# A helical minibinder on a GNAT acetyltransferase

The surface covered by this binder is made of several β-strands, their adjoining loops and a short helical stretch of a GNAT-family acetyltransferase from Bacillota. The binder, a 94-residue miniprotein, lay across it with its first two helices. All structures and outcomes here are a model's predictions, plausible but untested by experiment.

Target sequence: MEDNMESIHESKNKFYIGVNEDEPIGLLNYHIEKDNLVIEHVYVTKALRGQELGVKLVERAVTYARENKLKIISNCSYADKVLTENNVYQDVL

Starting binder: SELEEAQRAFRAFMRLMMRVLRRLLELIEKAIKEGDVEEAEELAEYFAKQHRKTVEYFAEKDLLTPEERAEIAMSLMEMGARGEELGREIKKLQ

This is the structural model for those sequences.
């Protein structure tokens, strides 16, 4: 939990895992549309799938949405699954 | 404070990258044991890239206690040496 928040970097319209934005280990792209954080894509390098890195990226976006009073809309099936399988994200849906 | 936040973020990032690097080494070892030379090569190349980037990032920052810095530096060095050793093992399989 604590590691997720501080280990996932933010740049313009992105949350990513890695030293910098170039060839990140994991990436979540989004844009803001009115009061919505719209998740466009979640990517995790093939070798490291199964390490919950995609979940960490989605959770980072949830934290951002909560802090900015946004709702989340997902155009990404992976993120949609993560967000809807758990009731803990209802406040941003 | 800003300094404390930067220190916590740097520690969290380094912990995550260390776990990622260790996992990659495990996967290389597994691929070698299974005789999957192509997979082992791909993983080793990816490990080398991520290890180099992590070492460079670590060298740029002075946000840790001397003890923490020494521990992480030693671990990064050990992982680098292991990666090179595994690279040599892969060459033997080709």
């Amino acid at each position: 939990m604590e590691d997720n928040m501080e280990s996932i970097h933010e740049s313009k319209n992105k949350f990513y895992i890695g030293v910098n934005e170039d060839e990140p280990i994991g990436l979540l792209n989004y844009h803001i549309e009115k009061d919505n954080l719209v998740i466009e894509h979640v990517y995790v390098t093939k070798a490291l799938r199964g390490q919950e890195l995609g979940v960490k990226l989605v959770e980072r976006a949830v934290t951002y949405a909560r802090e900015n009073k946004l709702k989340i809309i997902s155009n990404c099936s992976y993120a949609d699954k993560v967000l809807t399988e758990n009731n803990v994200y209802q406040d941003v849906l | 404070s800003e300094l404390e936040e930067a220190q916590r973020a740097f520690r969290a990032f380094m912990r995550l990258m260390m776990r990622v690097l260790r996992r990659l080494l495990e996967l290389i070892e597994k691929a070698i044991k299974e005789g999957d030379v192509e997979e082992a090569e791909e993983l080793a190349e990816y490990f080398a890239k991520q290890h180099r980037k992590t070492v460079e990032y670590f060298a740029e920052k002075d946000l840790l206690t001397p003890e923490e810095r020494a521990e992480i530096a030693m671990s990064l060095m050990e992982m680098g040496a292991r990666g090179e050793e595994l690279g040599r093992e892969i060459k033997k399989l080709q």

Each mutant was made from, and compared with, the best design so far, called the baseline. Target residues are always labelled as such, and all others belong to the binder.

## Helix 2 along the target's strands and loops

The first substitution, Y46A, removed a helix 2 ring that rested against target T45. The predicted effect was negative, and the mutant could not be placed reliably on the target. A methyl group probably fell short of the surface that tyrosine had reached.

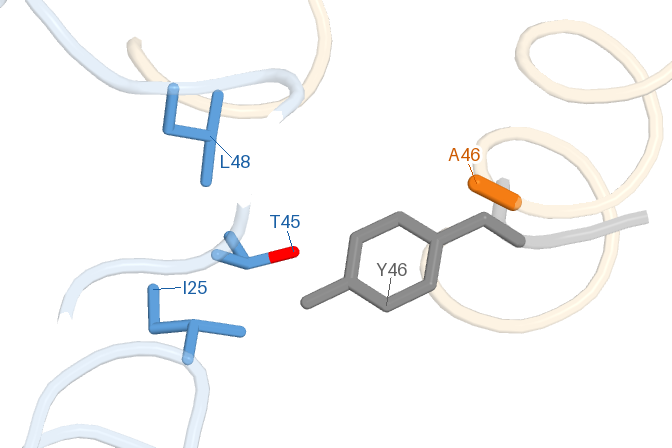
Y46A beside target I25, T45 and L48, with the old side chain in gray, the new one in orange and target residues in blue. Each close-up shows one of several predicted models, with close polar atoms joined by dashes; only those that persist from model to model count as bonds in the text.

K53A shortened a helix 2 lysine that lay against target V19 and hydrogen-bonded to the backbone of target D22. The predicted effect was neutral, so the baseline stood. Alanine still touched target V19, and the lost hydrogen bond seems to have been worth little, as is common where water can replace either partner.

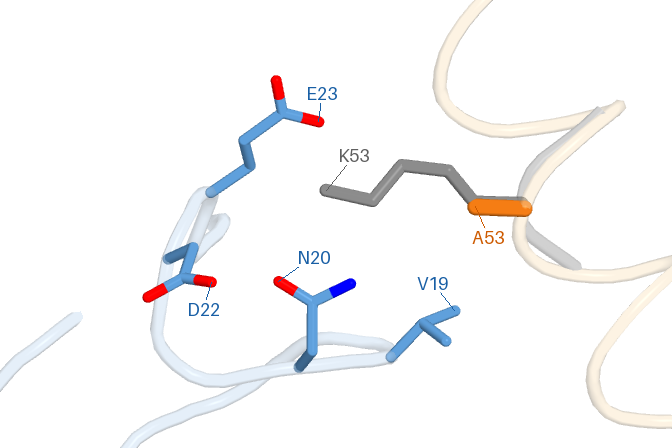
K53A beside target V19, N20, D22 and E23.

K53T exchanged the same lysine, with its contacts to target V19 and D22, for a short, branched side chain. This made no appreciable difference to the prediction and was not kept. Threonine retained the contact with target V19, and A12 picked up target D3, to no evident benefit.

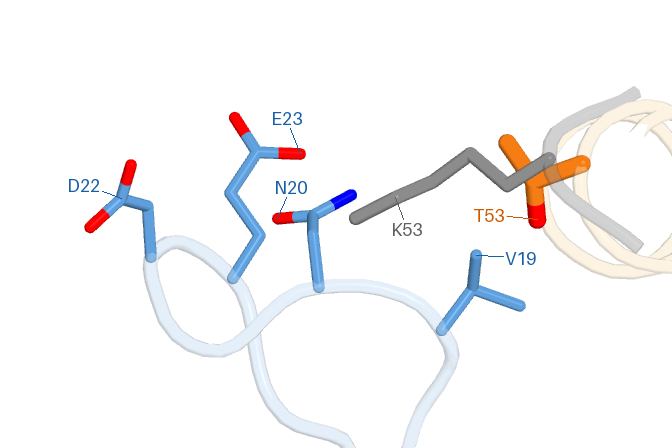
K53T at the loop carrying target V19, N20, D22 and E23.

## Around target V19

On helix 1, F13M replaced a ring that sat against target H9, G18 and V19. The predicted effect was positive, and this mutant became the baseline. Methionine kept target G18 and V19 while trading target H9 for target S7.

Contacts shifted along the helix too: L16 gained target I25, M17 gained target V19 and R23 gained target A47, whereas A12 left target E6 and S7, and L16 also left target S7. Removing the rigid ring may have let the whole helix settle more closely onto the hydrophobic surface.

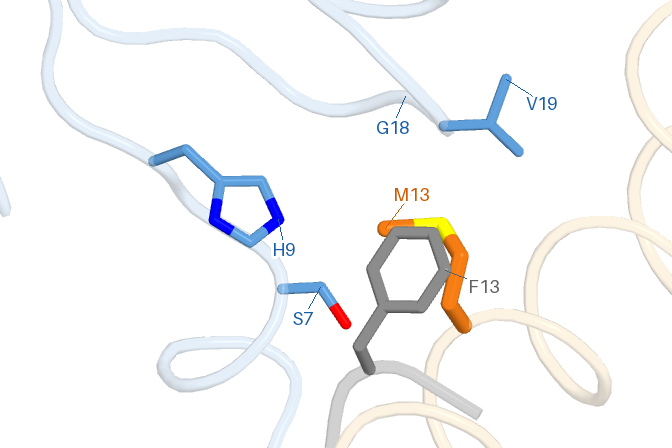
F13M among target S7, H9, G18 and V19.

Y57 met target V19 from helix 2, and Y57V put a much shorter hydrophobic residue there. The predicted effect was strongly negative, with no dependable binding arrangement. Valine probably could not span the gap, and its β-branching also suits a helix poorly.

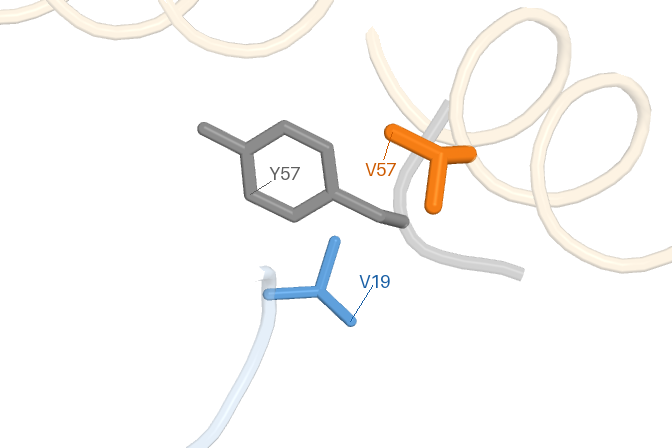
Y57V opposite target V19.

## Helix 1 against the target's short helix

R19A trimmed a helix 1 arginine that only grazed target L48. The substitution had a large negative predicted effect, and the binder's position became uncertain. So slight a contact does not explain a loss of that size.

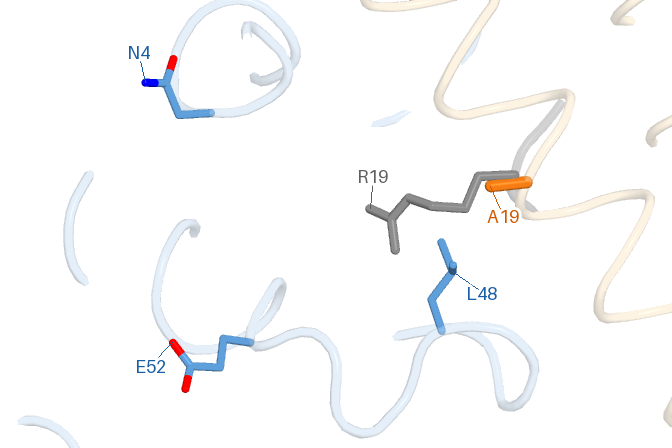
R19A with target N4, L48 and E52.

One turn along, R23 leaned on target A47, and R23M removed its charge while keeping a long side chain. Here too the predicted effect was strongly negative. No trustworthy complex emerged, so there were no new contacts from which to read a cause.

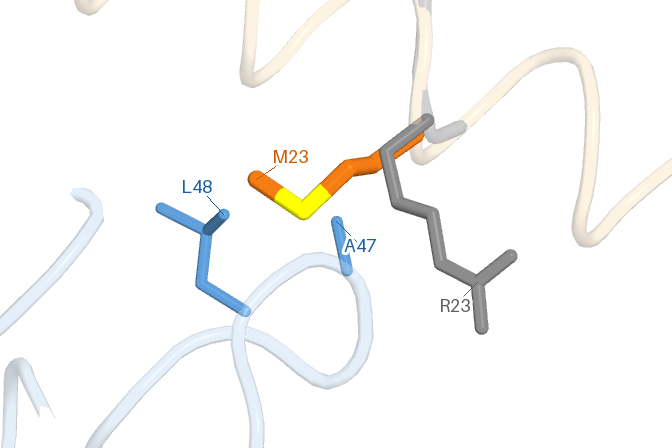
R23M, laid onto the earlier design's pose, near target A47 and L48.

L27A cut back a leucine that also rested on target A47, a further turn along helix 1. Its predicted effect was negative, and leucine stayed. Alanine hardly reached target A47, and R23 moved from that residue to target L48. A larger side chain at position 27 probably helps seat this end of the helix.

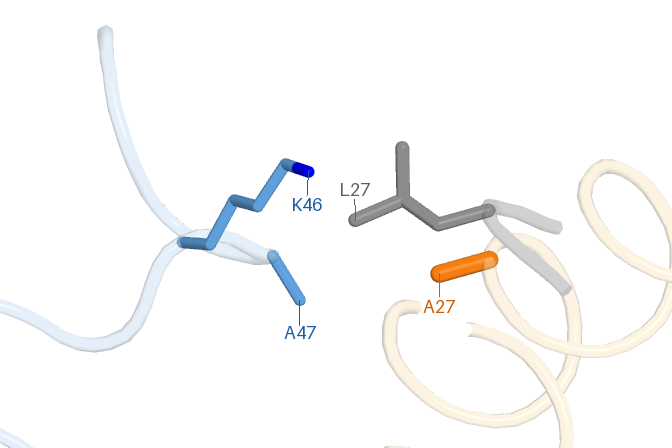
L27A next to target K46 and A47.

## The two flanks of the interface

K53A was then made on the baseline carrying F13M, where the lysine touched target V19 and hydrogen-bonded to target N20 and the backbone of target D22. This time the predicted effect was positive, and the substitution was carried forward.

Alanine lay against target E23, and Y46 gained a hydrogen bond to target Y43, suggesting a small adjustment of helix 2. The same substitution had been neutral with F13 present, so its value apparently depended on how helix 1 was seated.

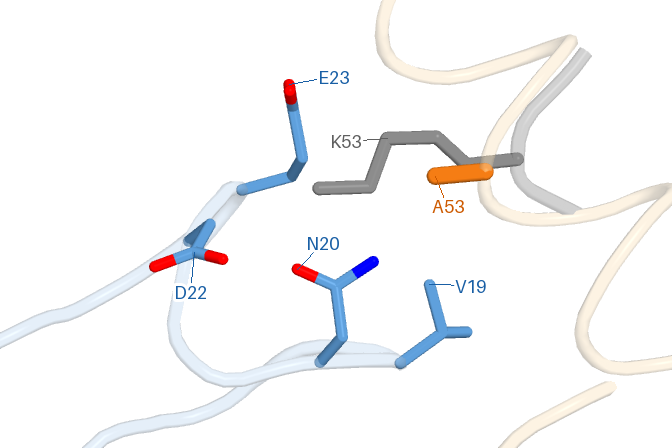
K53A in the F13M background, with target V19, N20, D22 and E23.

On the other flank, R23G removed the whole side chain that had been leaning on target A47. The predicted effect was positive, and glycine joined the baseline. It only brushed target A47, while R19 now settled against target L48.

Glycine usually destabilizes a helix, but the room it left may have allowed a closer approach, which methionine would not have offered. That reading is tentative, since R23M was made before K53A entered the baseline.

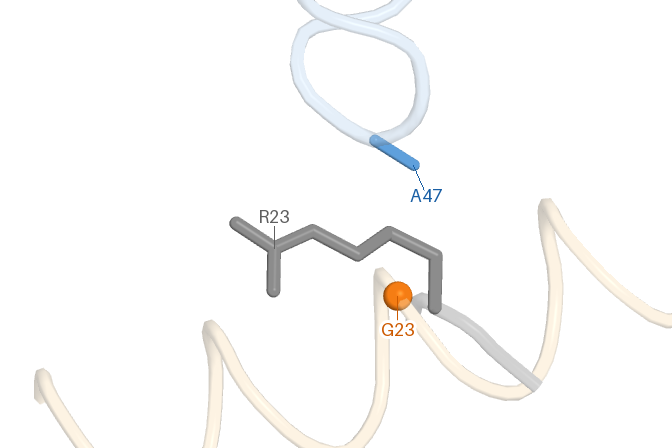
R23G facing target A47.

## The middle of helix 2

T54W placed a large indole where threonine had made only glancing contact with target V19. The predicted effect was strongly negative. Tryptophan did lie against target V19, but its bulk may have strained the packing nearby. Fuller contact at one residue need not improve the complex as a whole.

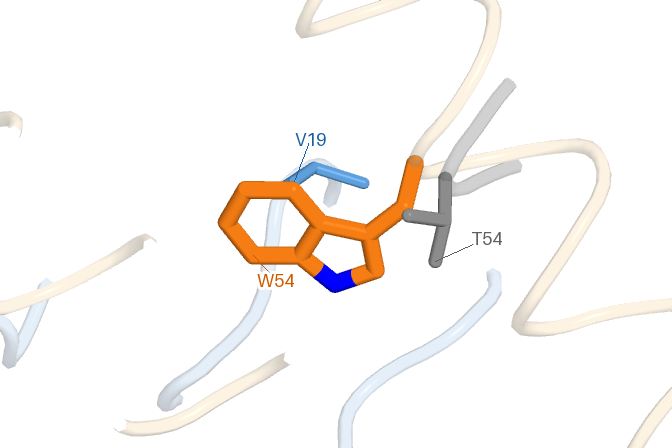
T54W next to target V19.

By this point Y46 rested on target T45 and hydrogen-bonded to target Y43 and the backbone of target P24. Y46E exchanged its ring for a carboxylate. The predicted effect was positive, making this mutant the baseline.

Glutamate hydrogen-bonded to target Y43 and T45, and Q50 shifted its packing from target E23 to target I25. A carboxylate is a good acceptor for hydroxyl groups like those of tyrosine and threonine. Taken with Y46A, this suggests that the position needed reach and hydrogen bonding more than an aromatic ring.

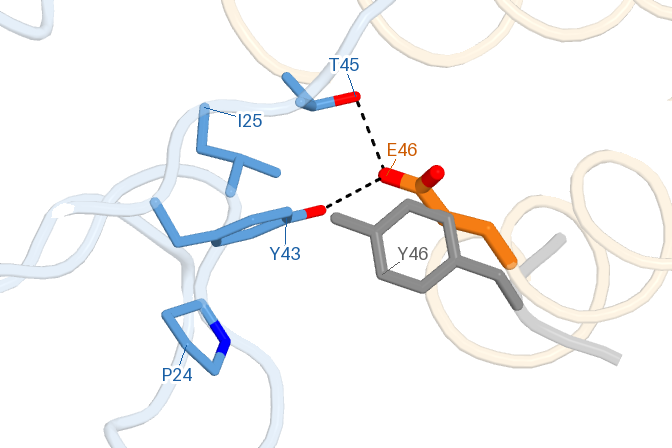
Y46E among target P24, I25, Y43 and T45.

## The rim of the interface

Near the start of helix 2, E39 formed a salt bridge with target K46, and E39Q removed its charge. The predicted effect was neutral, and glutamate was retained. Glutamine hydrogen-bonded to the same lysine, so a polar partner was apparently enough.

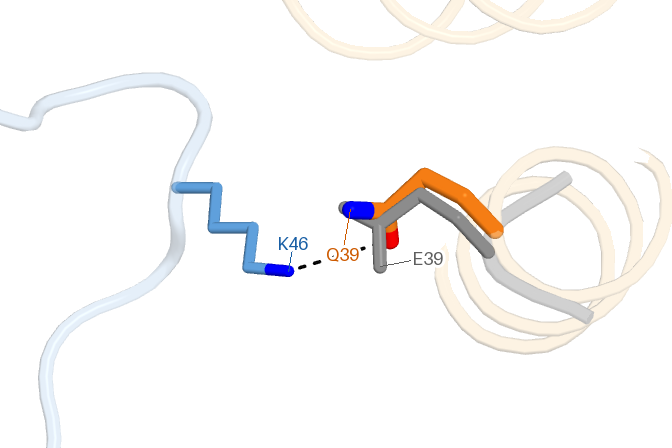
E39Q opposite target K46.

R15H altered a helix 1 arginine that had no persistent contact with the target in this baseline. The prediction was essentially unchanged, and arginine stayed. Histidine found no steady partner either, which probably explains the indifference.

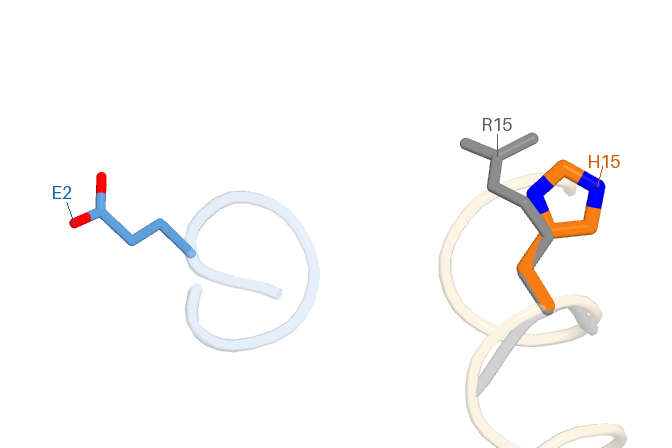
R15H with target E2.

A53L enlarged the alanine lying against target E23. The predicted effect was neither positive nor negative, leaving the baseline as it was. Leucine reached target N20 and E23, while K49 came against target E23 and formed a salt bridge with it. These additions may have been too exposed to solvent to count for much.

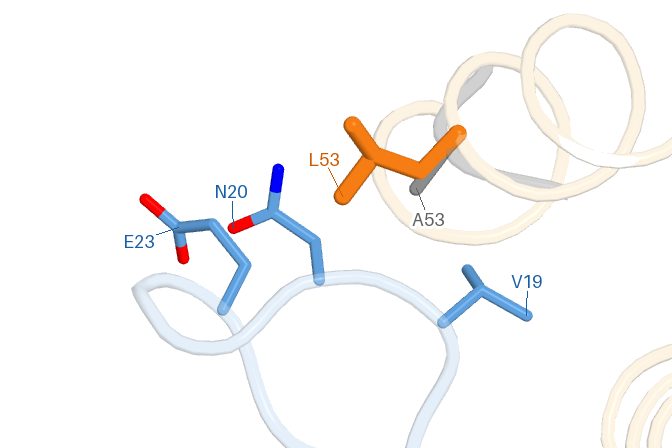
A53L beside target V19, N20 and E23.

L27, which now rested against target K46, was given a more flexible side chain by L27M. This was neutral in the prediction and was not adopted. Methionine touched both target K46 and A47, and presumably supplied the nonpolar bulk that alanine had lacked.

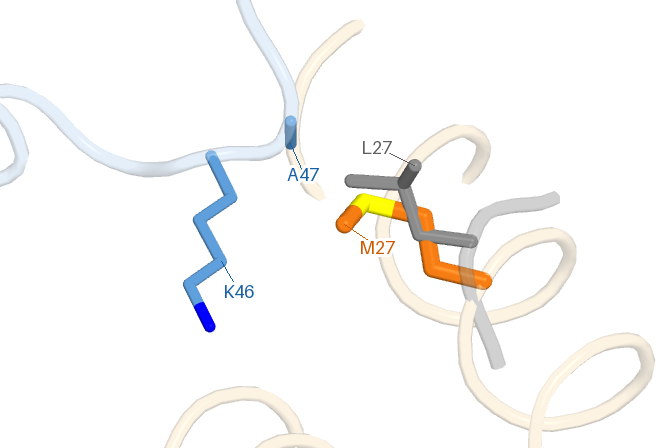
L27M alongside target K46 and A47.

## The central face of helix 1

V20 sat against target I25 and L48, and V20L added a carbon to it. The predicted effect was negative. Leucine kept those neighbours and reached target T45, and L27 gained target A47, but E46 lost its hydrogen bond to target Y43. The longer side chain may have crowded the polar site that E46 occupied.

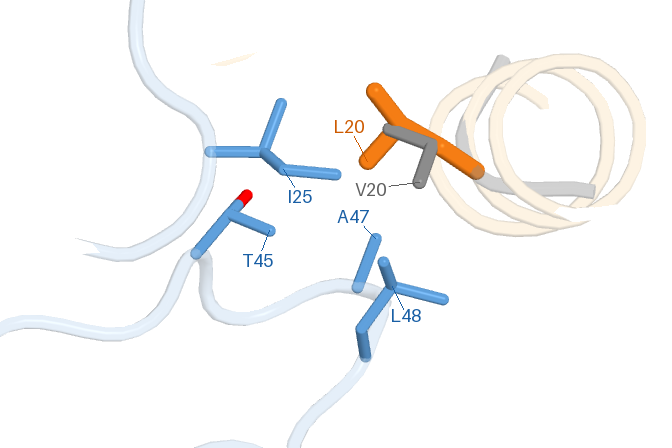
V20L among target I25, T45, A47 and L48.

R19W put an aromatic residue in place of the arginine lying on target L48. The predicted effect was neutral, so arginine remained. Tryptophan contacted target M1 instead. Set beside R19A, this hints that size mattered more than charge here, although the two mutants came from different baselines.

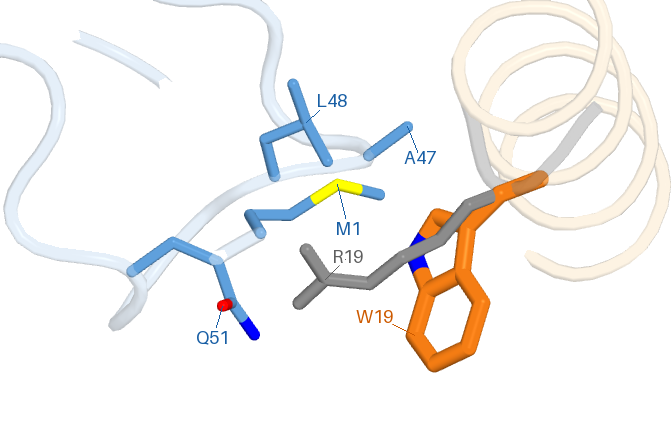
R19W with target M1, A47, L48 and Q51.

M13T shortened the methionine that covered target G18 and V19. The prediction showed no clear change, and methionine was kept. Threonine only skimmed target S7 and V19, which suggests that F13M had helped more by removing the ring than through methionine's own contacts.

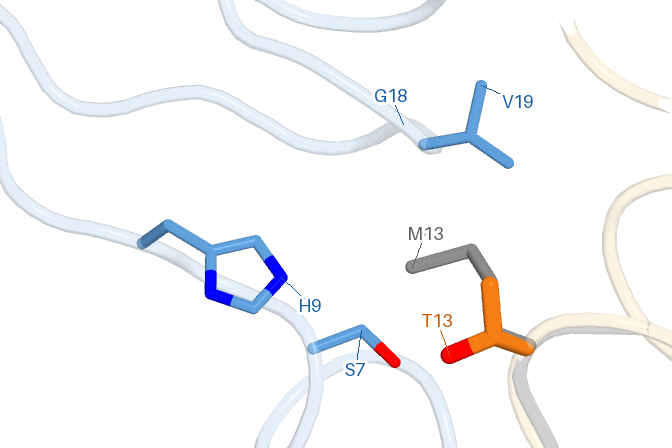
M13T near target S7, H9, G18 and V19.

## The whole interface

The best design of the series carried F13M, R23G, Y46E and K53A. Their combined predicted effect relative to the start was strongly positive, and the interface was modelled with confidence.

Final binder: SELEEAQRAFRAMMRLMMRVLRGLLELIEKAIKEGDVEEAEELAEEFAKQHRATVEYFAEKDLLTPEERAEIAMSLMEMGARGEELGREIKKLQ

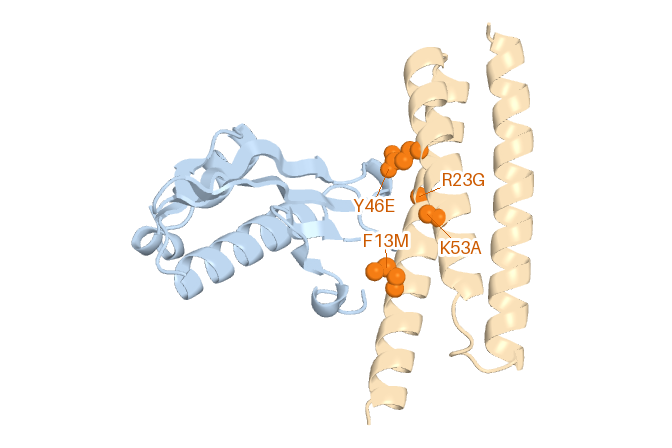
The final complex, with the target in pale blue, the binder in pale orange and the side chains that differ from the start as orange spheres.

The predictions favored a nonpolar face on helix 1, with L16, M17 and V20 covering target V19, I25 and L48, and L24 and L27 extending over target A47 and K46. Valine suited position 20 better than leucine, while position 27 took leucine or methionine. Methionine or threonine served at position 13, a large residue at 19, and glycine did best of those tried at 23.

On helix 2, they favored Y57 against target V19 and a set of polar contacts: glutamate at 46 for target Y43 and T45, Q50 for the backbone of target E23 and P24, and glutamate or glutamine at 39 for target K46. Alanine was sufficient at 53, where leucine added nothing.

They disfavored alanine at 19, 27 or 46, valine at 57, methionine at 23, and the extra bulk of phenylalanine at 13, leucine at 20 or tryptophan at 54. On this surface, predicted binding appeared to depend more on side chains that let both helices sit comfortably than on adding contacts.